Researcher: The target is 5-carboxymethyl-2-hydroxymuconate Delta-isomerase: MPHLTLEFSDNILEKENLSVLFQQCHELLAQTLPTQISGCKSRALEYKNFYIGDGGTMNAFVHADLKVLPGRPEDLLINAGENIMEILKSHFTESRSKLQLQITLEISALEKTYFKFAG

The starting nanobody, numbered sequentially, is: QVQLVESGGGLVQAGGSLRLSCTASGYTGPIDILAWYRQAPGKERELVAAIMPGGGTYYADSVKGRFTISRDNTKNTVSLQMDSLKPEDTAVYYCNAWILVDDDDDIEEFWGQGTQVTVSS

In silico complex, binder last:
């Protein structure tokens, strides 16, 4: 049950096609981790109010937080993360060229106390 | 209960090839991940190669281009073709299987007993 949250400053340019980005990430997760596409859930948060480093107007960020079911081998998580980072870098090409963009990704385990329902 | 049986280990000269095989028995459902790990004396066990449920493969950097993992769904068998073997590939190789538990956050993980691969210089 991967949960992907994408957070970014509102000066990011590539906002219109996030569903394409998320689809690519879900396909990648199914190819690199023990998971199914049907269990992947993605969402985005755009921050209107932000301050980055020295406050320069060209400063921008994209932060991805991926939570996966516990017990996945670290080597597989590292490989998945490297591939997701490449997807993010490719998606935000214009922002990378026009802004001082920093892209970060964190992968963590979902809590053992985790409830789900599928009716 | 699932049991994993490895075969194909042995002694080989550097530059040679071996094919490891692992057969899962006692289980008729899908196995979600099949993998090979190895452990050399005095070192930690490392993941060598894996096949994911979506069909993707993983290889450790040290074996890319030399090792090929494959599975035969009709026989519940995973194989590791090892070409251009080097002395540093000497290790016990372990088959590893994962079964994703329905609706659950847990996995069931199974290990084989291991097969020795020795590559002489």
């Amino acid at each position: 049950m991967p949960h992907l949250t994408l957070e970014f400053s509102d000066n990011i340019l590539e906002k219109e096609n996030l569903s394409v980005l998320f689809q690519q990430c879900h396909e990648l997760l199914a190819q690199t981790l023990p998971t199914q596409i049907s269990g992947c859930k993605s969402r985005a948060l755009e921050y209107k109010n932000f301050y980055i480093g020295d406050g320069g107007t060209m400063n921008a960020f994209v932060h991805a937080d991926l939570k996966v079911l516990p017990g996945r081998p670290e080597d597989l998580l590292i490989n998945a993360g490297e591939n997701i980072m490449e997807i993010l870098k490719s998606h935000f090409t214009e922002s990378r060229s026009k802004l001082q963009l920093q892209i970060t990704l964190e992968i963590s385990a979902l809590e053992k106390t985790y409830f789900k329902f599928a009716g | 209960q699932v049991q994993l049986v490895e075969s194909g280990g042995g002694l080989v000269q550097a530059g040679g090839s071996l094919r490891l095989s692992c057969t899962a028995s006692g289980y008729t459902g899908p196995i979600d991940i099949l993998a090979w790990y190895r452990q050399a004396p005095g070192k930690e066990r490392e993941l060598v190669a894996a096949i994911m449920p979506g069909g993707g493969t993983y290889y450790a950097d040290s074996v890319k281009g030399r090792f090929t993992i494959s599975r035969d769904n009709t026989k519940n068998t995973v194989s590791l073709q090892m070409d251009s073997l080097k002395p540093e590939d000497t290790a016990v190789y372990y088959c590893n299987a994962w079964i994703l538990v329905d609706d659950d956050d847990d996995i069931e993980e199974f290990w084989g007993q291991g097969t020795q691969v020795t590559v002489s210089s």

Modeller: All structures and binding changes here are computer predictions, not laboratory measurements.

Researcher: Does G56A/L100I leave the binder's affinity intact?

Modeller: No, predicted affinity drops sharply. In CDR3, I100 rests against target P34, which leucine only grazed. But CDR2 loses the backbone hydrogen bonds from G56 to target Q31 and from G54 to target A30 and Q31, and P53 leaves target P34. That loosening may be the cost, though neither replacement is isolated.

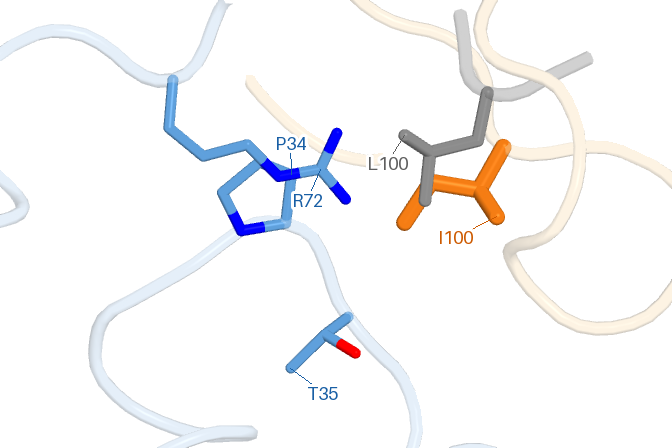
L100I near target P34, T35 and R72, with the old side chain gray, the new orange and target residues blue. The close-ups each come from a single predicted structure, whose polar contacts are dashed; only those that persist from model to model count as bonds in the text.

Researcher: With L100Y alone, would the complex be more or less stable?

Modeller: Less stable, by prediction. Tyrosine reaches target Q36, but binder M52, G54 and W98 lose contacts with target L76, A30 and P73, respectively. The bulky ring may shift the binder. The starting design remains the incumbent.

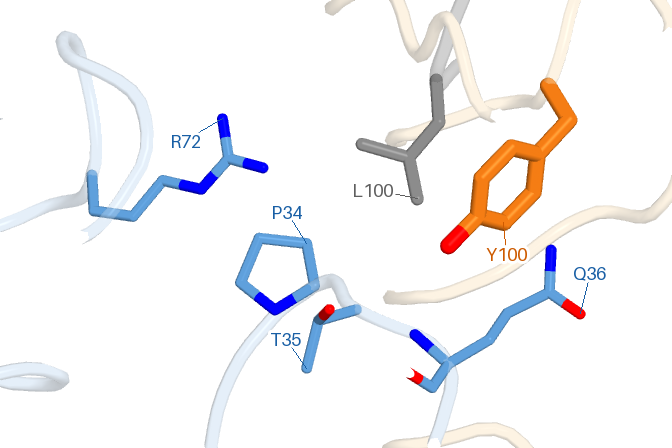
L100Y near target P34, T35, Q36 and R72.

Researcher: Does I33L, in CDR1, weaken the interaction?

Modeller: No, the modelled interaction tightens, making this the incumbent. Both side chains lie against target P34, so the contacts don't explain the gain. Leucine branches farther from the backbone and may fit the proline ring better.

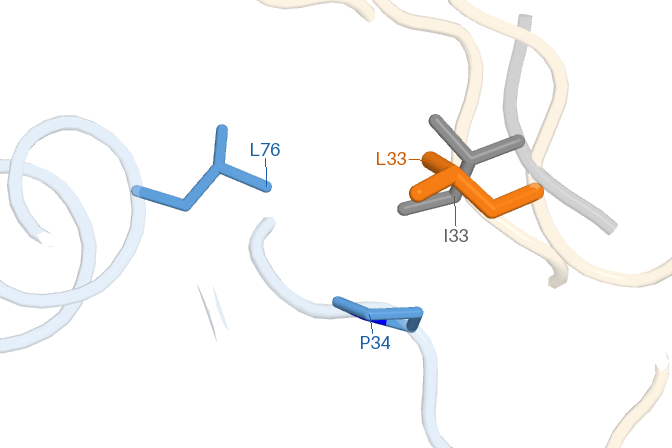
I33L near target P34 and L76.

Researcher: Should we expect G54N/D104E/I107T to improve the binder?

Modeller: No, expect a decline. N54 still hydrogen-bonds to target A30, but the backbone bond to Q31 goes. In CDR3, E104 gives up aspartate's hydrogen bonds to target M1 and T35, while position 107 stays peripheral. Binder W98 loses target P34 and R72, and a new salt bridge from binder D32 to R72 apparently cannot compensate.

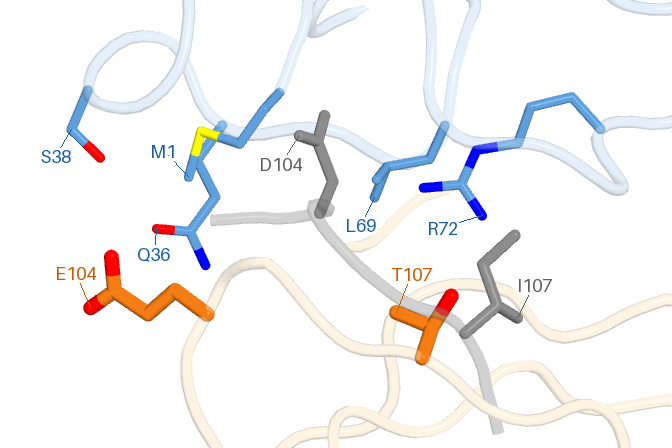
D104E and I107T near target M1, Q36, L69 and R72, with the old binder laid onto the new pose.

Researcher: Is affinity preserved with G56V/W98L/D103E?

Modeller: Predicted affinity actually increases, and this becomes the incumbent. V56 trades a backbone hydrogen bond for packing against target Q31. In CDR3, L98 keeps only P73 of tryptophan's target partners P34, G71, R72 and P73, and E103 loses aspartate's salt bridge to target K116. However, binder L33 gains target P73 and M52 gains P34. The smaller leucine may let these hydrophobic neighbours settle closer, but no replacement can take sole credit.

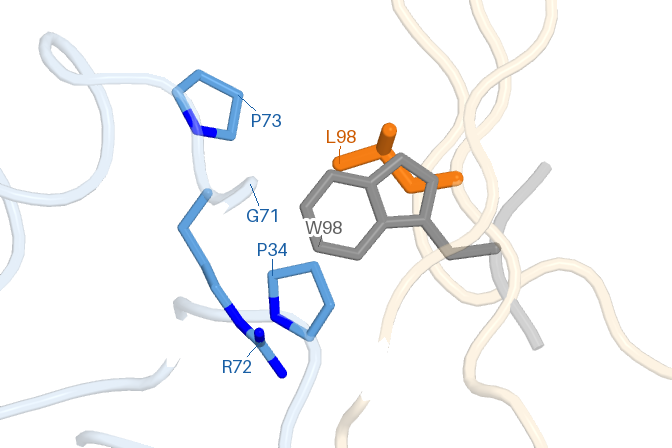
W98L near target P34, G71, R72 and P73.

Researcher: Would Y58L/L100T/D104E make the complex more or less stable?

Modeller: Far less stable in the model. In CDR2, L58 touches the same target helix as tyrosine, at D75, L76 and N79, and E104 keeps aspartate's contacts with target K116. Small, polar T100 loses target T35 and only brushes P34, which binder L33 also leaves. Poorer hydrophobic cover or the missing aromatic ring could be responsible.

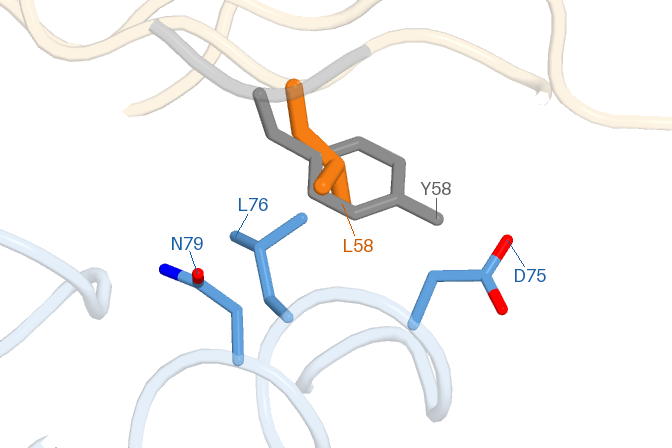
Y58L near target D75, L76 and N79.

Researcher: Does L100I by itself weaken the interaction?

Modeller: No, predicted binding is essentially unaffected, so the incumbent stays. Isoleucine keeps target P34 and T35 and adds Q36. This tolerance casts suspicion on G56A in the first round, although the background has since changed.

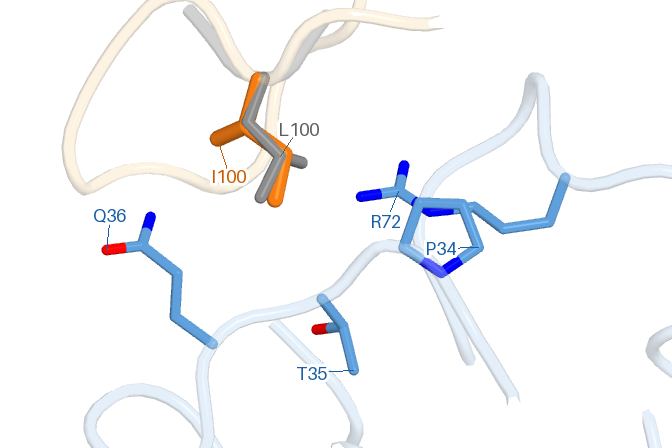
L100I near target P34, T35, Q36 and R72.

Researcher: Should L100I/I107L bring an improvement?

Modeller: No, expect no meaningful change. I100 behaves as before, and L107 adds target P34 to isoleucine's G71 and R72. These similar hydrophobic side chains seem interchangeable here.

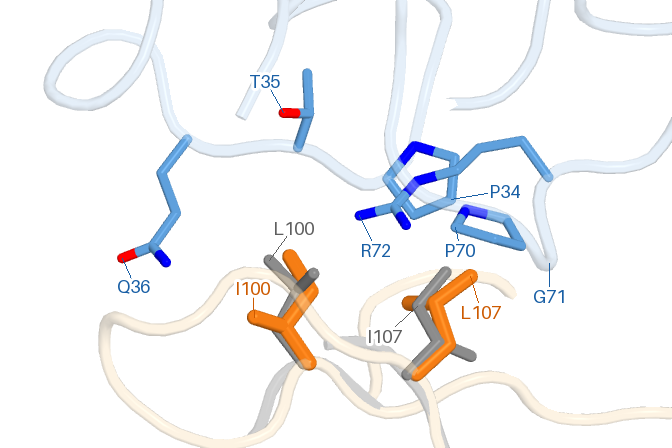
I107L and L100I near target P34, T35, Q36, G71 and R72.

Researcher: Does affinity survive D32L/D105W/I107Q?

Modeller: No, predicted affinity falls steeply. The variant has no reliable pose, so its contacts are unknown. In the incumbent, CDR1's D32 only skims target P34 and I107 lies against G71 and R72. D105 hydrogen-bonds to target M1, T35 and R72 and pairs with R72's positive charge. Tryptophan cannot reproduce that network, a plausible but unproven cause.

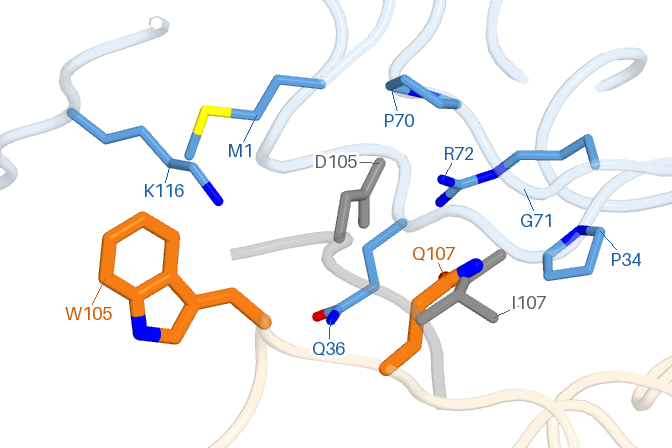
D105W and I107Q near target M1, P34, G71 and R72, with the variant laid onto the earlier pose.

Researcher: With V101I in CDR3, is the complex more or less stable?

Modeller: About equally stable, as modelled. Neither residue touches the target consistently, so the added carbon probably has nothing to meet.

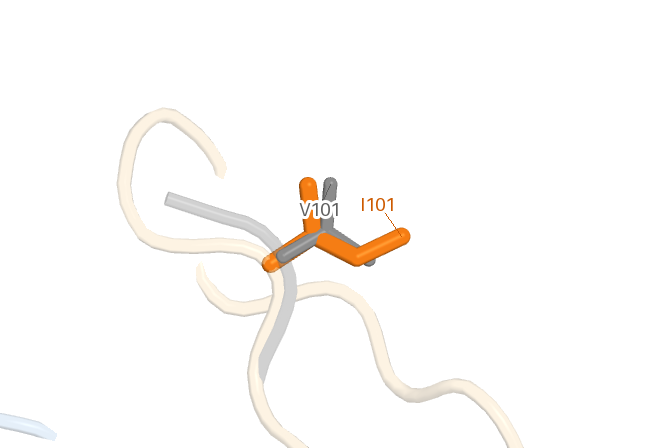
V101I, with no target residue close enough to draw.

Researcher: Does L100I/D106N weaken the interaction?

Modeller: No, the computed interaction is about the same. I100 again adds target Q36. Uncharged N106 in CDR3 loses the salt bridge to target K116 and just brushes L69, and binder D105 loses its bridge to target R72. Binder D104 now pairs with K116, perhaps compensating.

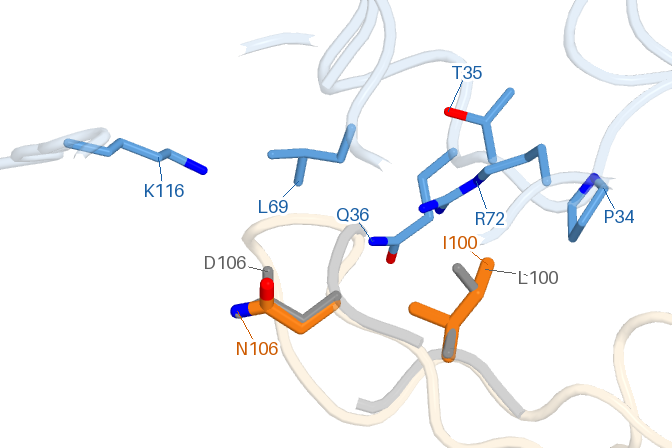
L100I and D106N near target P34, T35, Q36, L69 and K116.

Researcher: Should we expect G29F/D106N to help?

Modeller: No, expect little difference. Position 29 in CDR1 makes no lasting target contact as either residue. Binder D104 again takes over the bridge to target K116, suggesting that neighbouring acids can cover for each other.

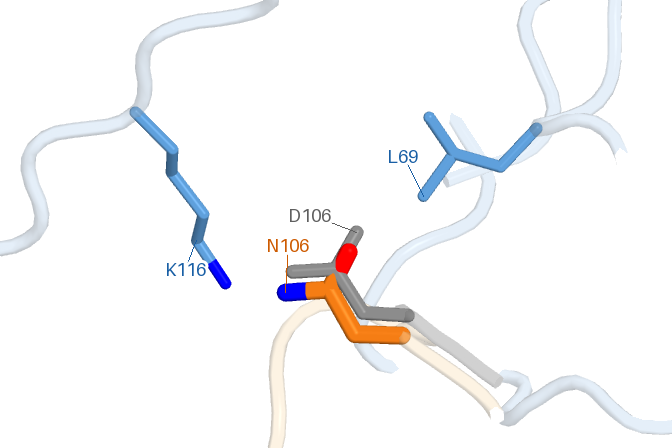
D106N near target L69 and K116.

Researcher: Does V56N/L100F/D105Y leave affinity intact?

Modeller: No, predicted affinity drops. N56 still meets target Q31, though binder M52 loses it. F100 keeps target P34 but swaps T35 for R72. Y105 abandons aspartate's polar network for target Y114, F115 and K116. This fits the earlier declines with aromatics at 100 and 105, without separating their effects.

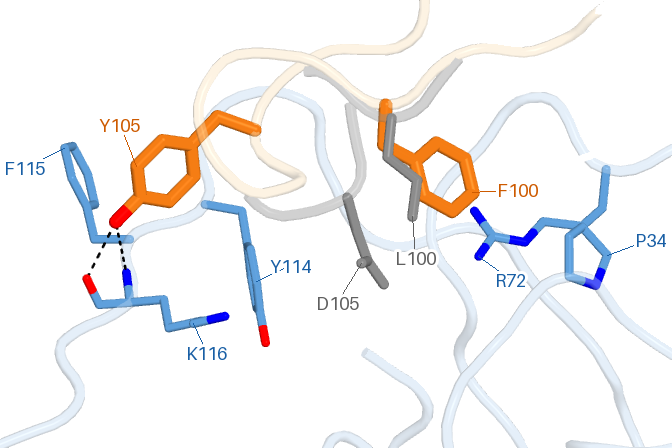
D105Y and L100F near target P34, R72, Y114, F115 and K116, with the old binder laid onto the new pose.

Researcher: Would D106E make the complex more or less stable?

Modeller: The prediction is about equally stable. Glutamate keeps the charge yet loses the bridge to target K116, only grazing L69. That bridge again looks dispensable.

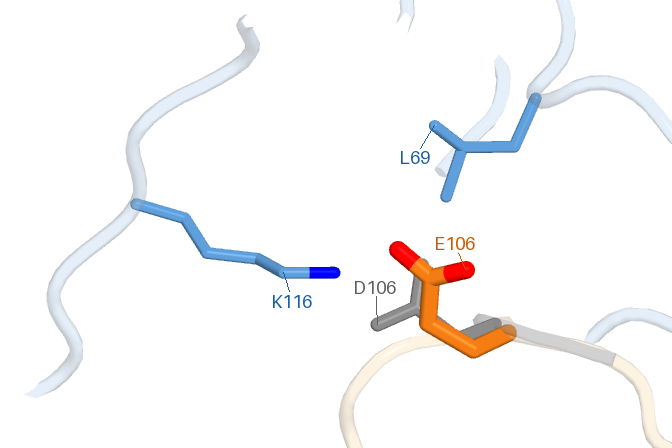
D106E near target L69 and K116.

Researcher: Does P53V/E103Q weaken the interaction?

Modeller: No, the predicted interaction tightens, giving a new incumbent. Position 53 in CDR2 has no consistent target contact before or after, and Q103 skims target M1 and Q36 as glutamate did. Binder L33 even loses target P73. The contacts don't explain the gain; backbone freedom or reduced charge in an acidic loop might.

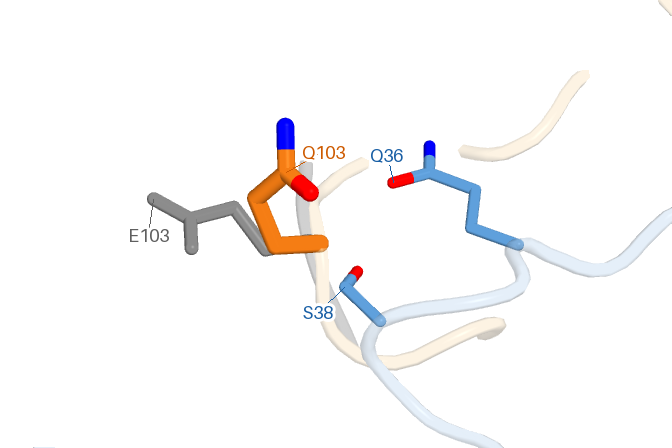
E103Q near target Q36 and S38.

Researcher: Should we expect D104E alone to improve the binder?

Modeller: No, expect no meaningful change, so aspartate stays. Glutamate retains the packing and backbone hydrogen bond with target K116 and adds a salt bridge, perhaps too solvent-exposed to matter. This suggests that its companion replacements drove the earlier declines.

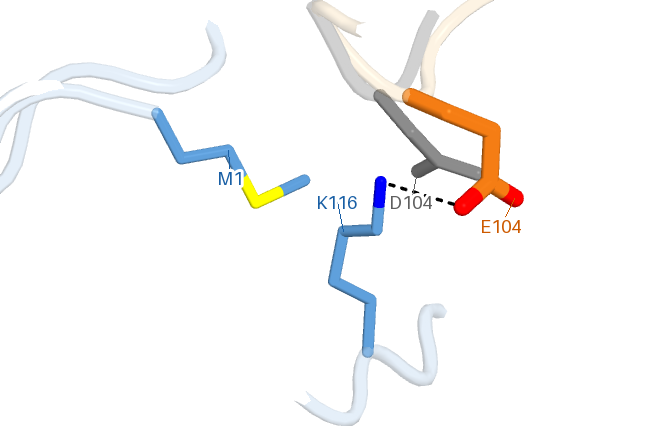
D104E near target M1 and K116.

Researcher: Is affinity intact with D105E?

Modeller: Yes, predicted affinity holds, and the incumbent stays. Glutamate loses the salt bridge to target R72 but keeps hydrogen bonds to M1, T35 and R72 and adds one to Q36. Those bonds may matter more than the charge pairing.

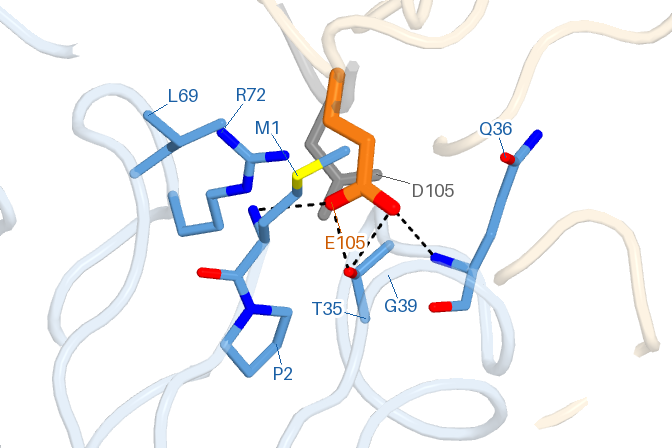
D105E near target M1, T35, Q36 and R72.

Researcher: Which design is best overall?

Modeller: The one carrying I33L/P53V/G56V/W98L/D103Q, predicted to bind far better than the start, with a confidently modelled interface: QVQLVESGGGLVQAGGSLRLSCTASGYTGPIDLLAWYRQAPGKERELVAAIMVGGVTYYADSVKGRFTISRDNTKNTVSLQMDSLKPEDTAVYYCNALILVDQDDDIEEFWGQGTQVTVSS

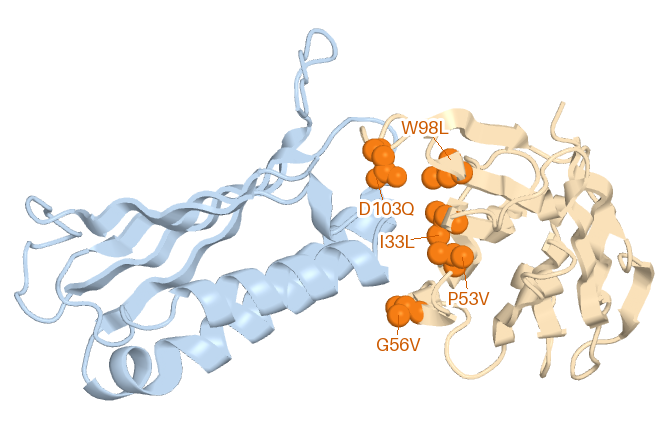
The final complex, with the target pale blue, the binder pale orange and side chains differing from the start as orange spheres.

Researcher: What does this target want from a binder?

Modeller: The predictions favor moderately sized hydrophobic side chains around target P34: binder L33, M52, L98 and leucine or isoleucine at 100. Binder V56 lies against target Q31, while Y58 covers the helix at target D75, L76 and N79, with framework L47 also meeting L76. In CDR3, they favor an acid at 105 hydrogen-bonding to target M1, T35 and R72, and isoleucine or leucine at 107 beside R72. Either acid suits 104 beside target K116, and individual salt bridges seem expendable. V53 and Q103 are favored as a pair.

They disfavor tyrosine at 100. On evidence from combined replacements only, they also argue against phenylalanine or threonine at 100, aromatics at 105, leucine at 58, asparagine at 54, and alanine or asparagine at 56.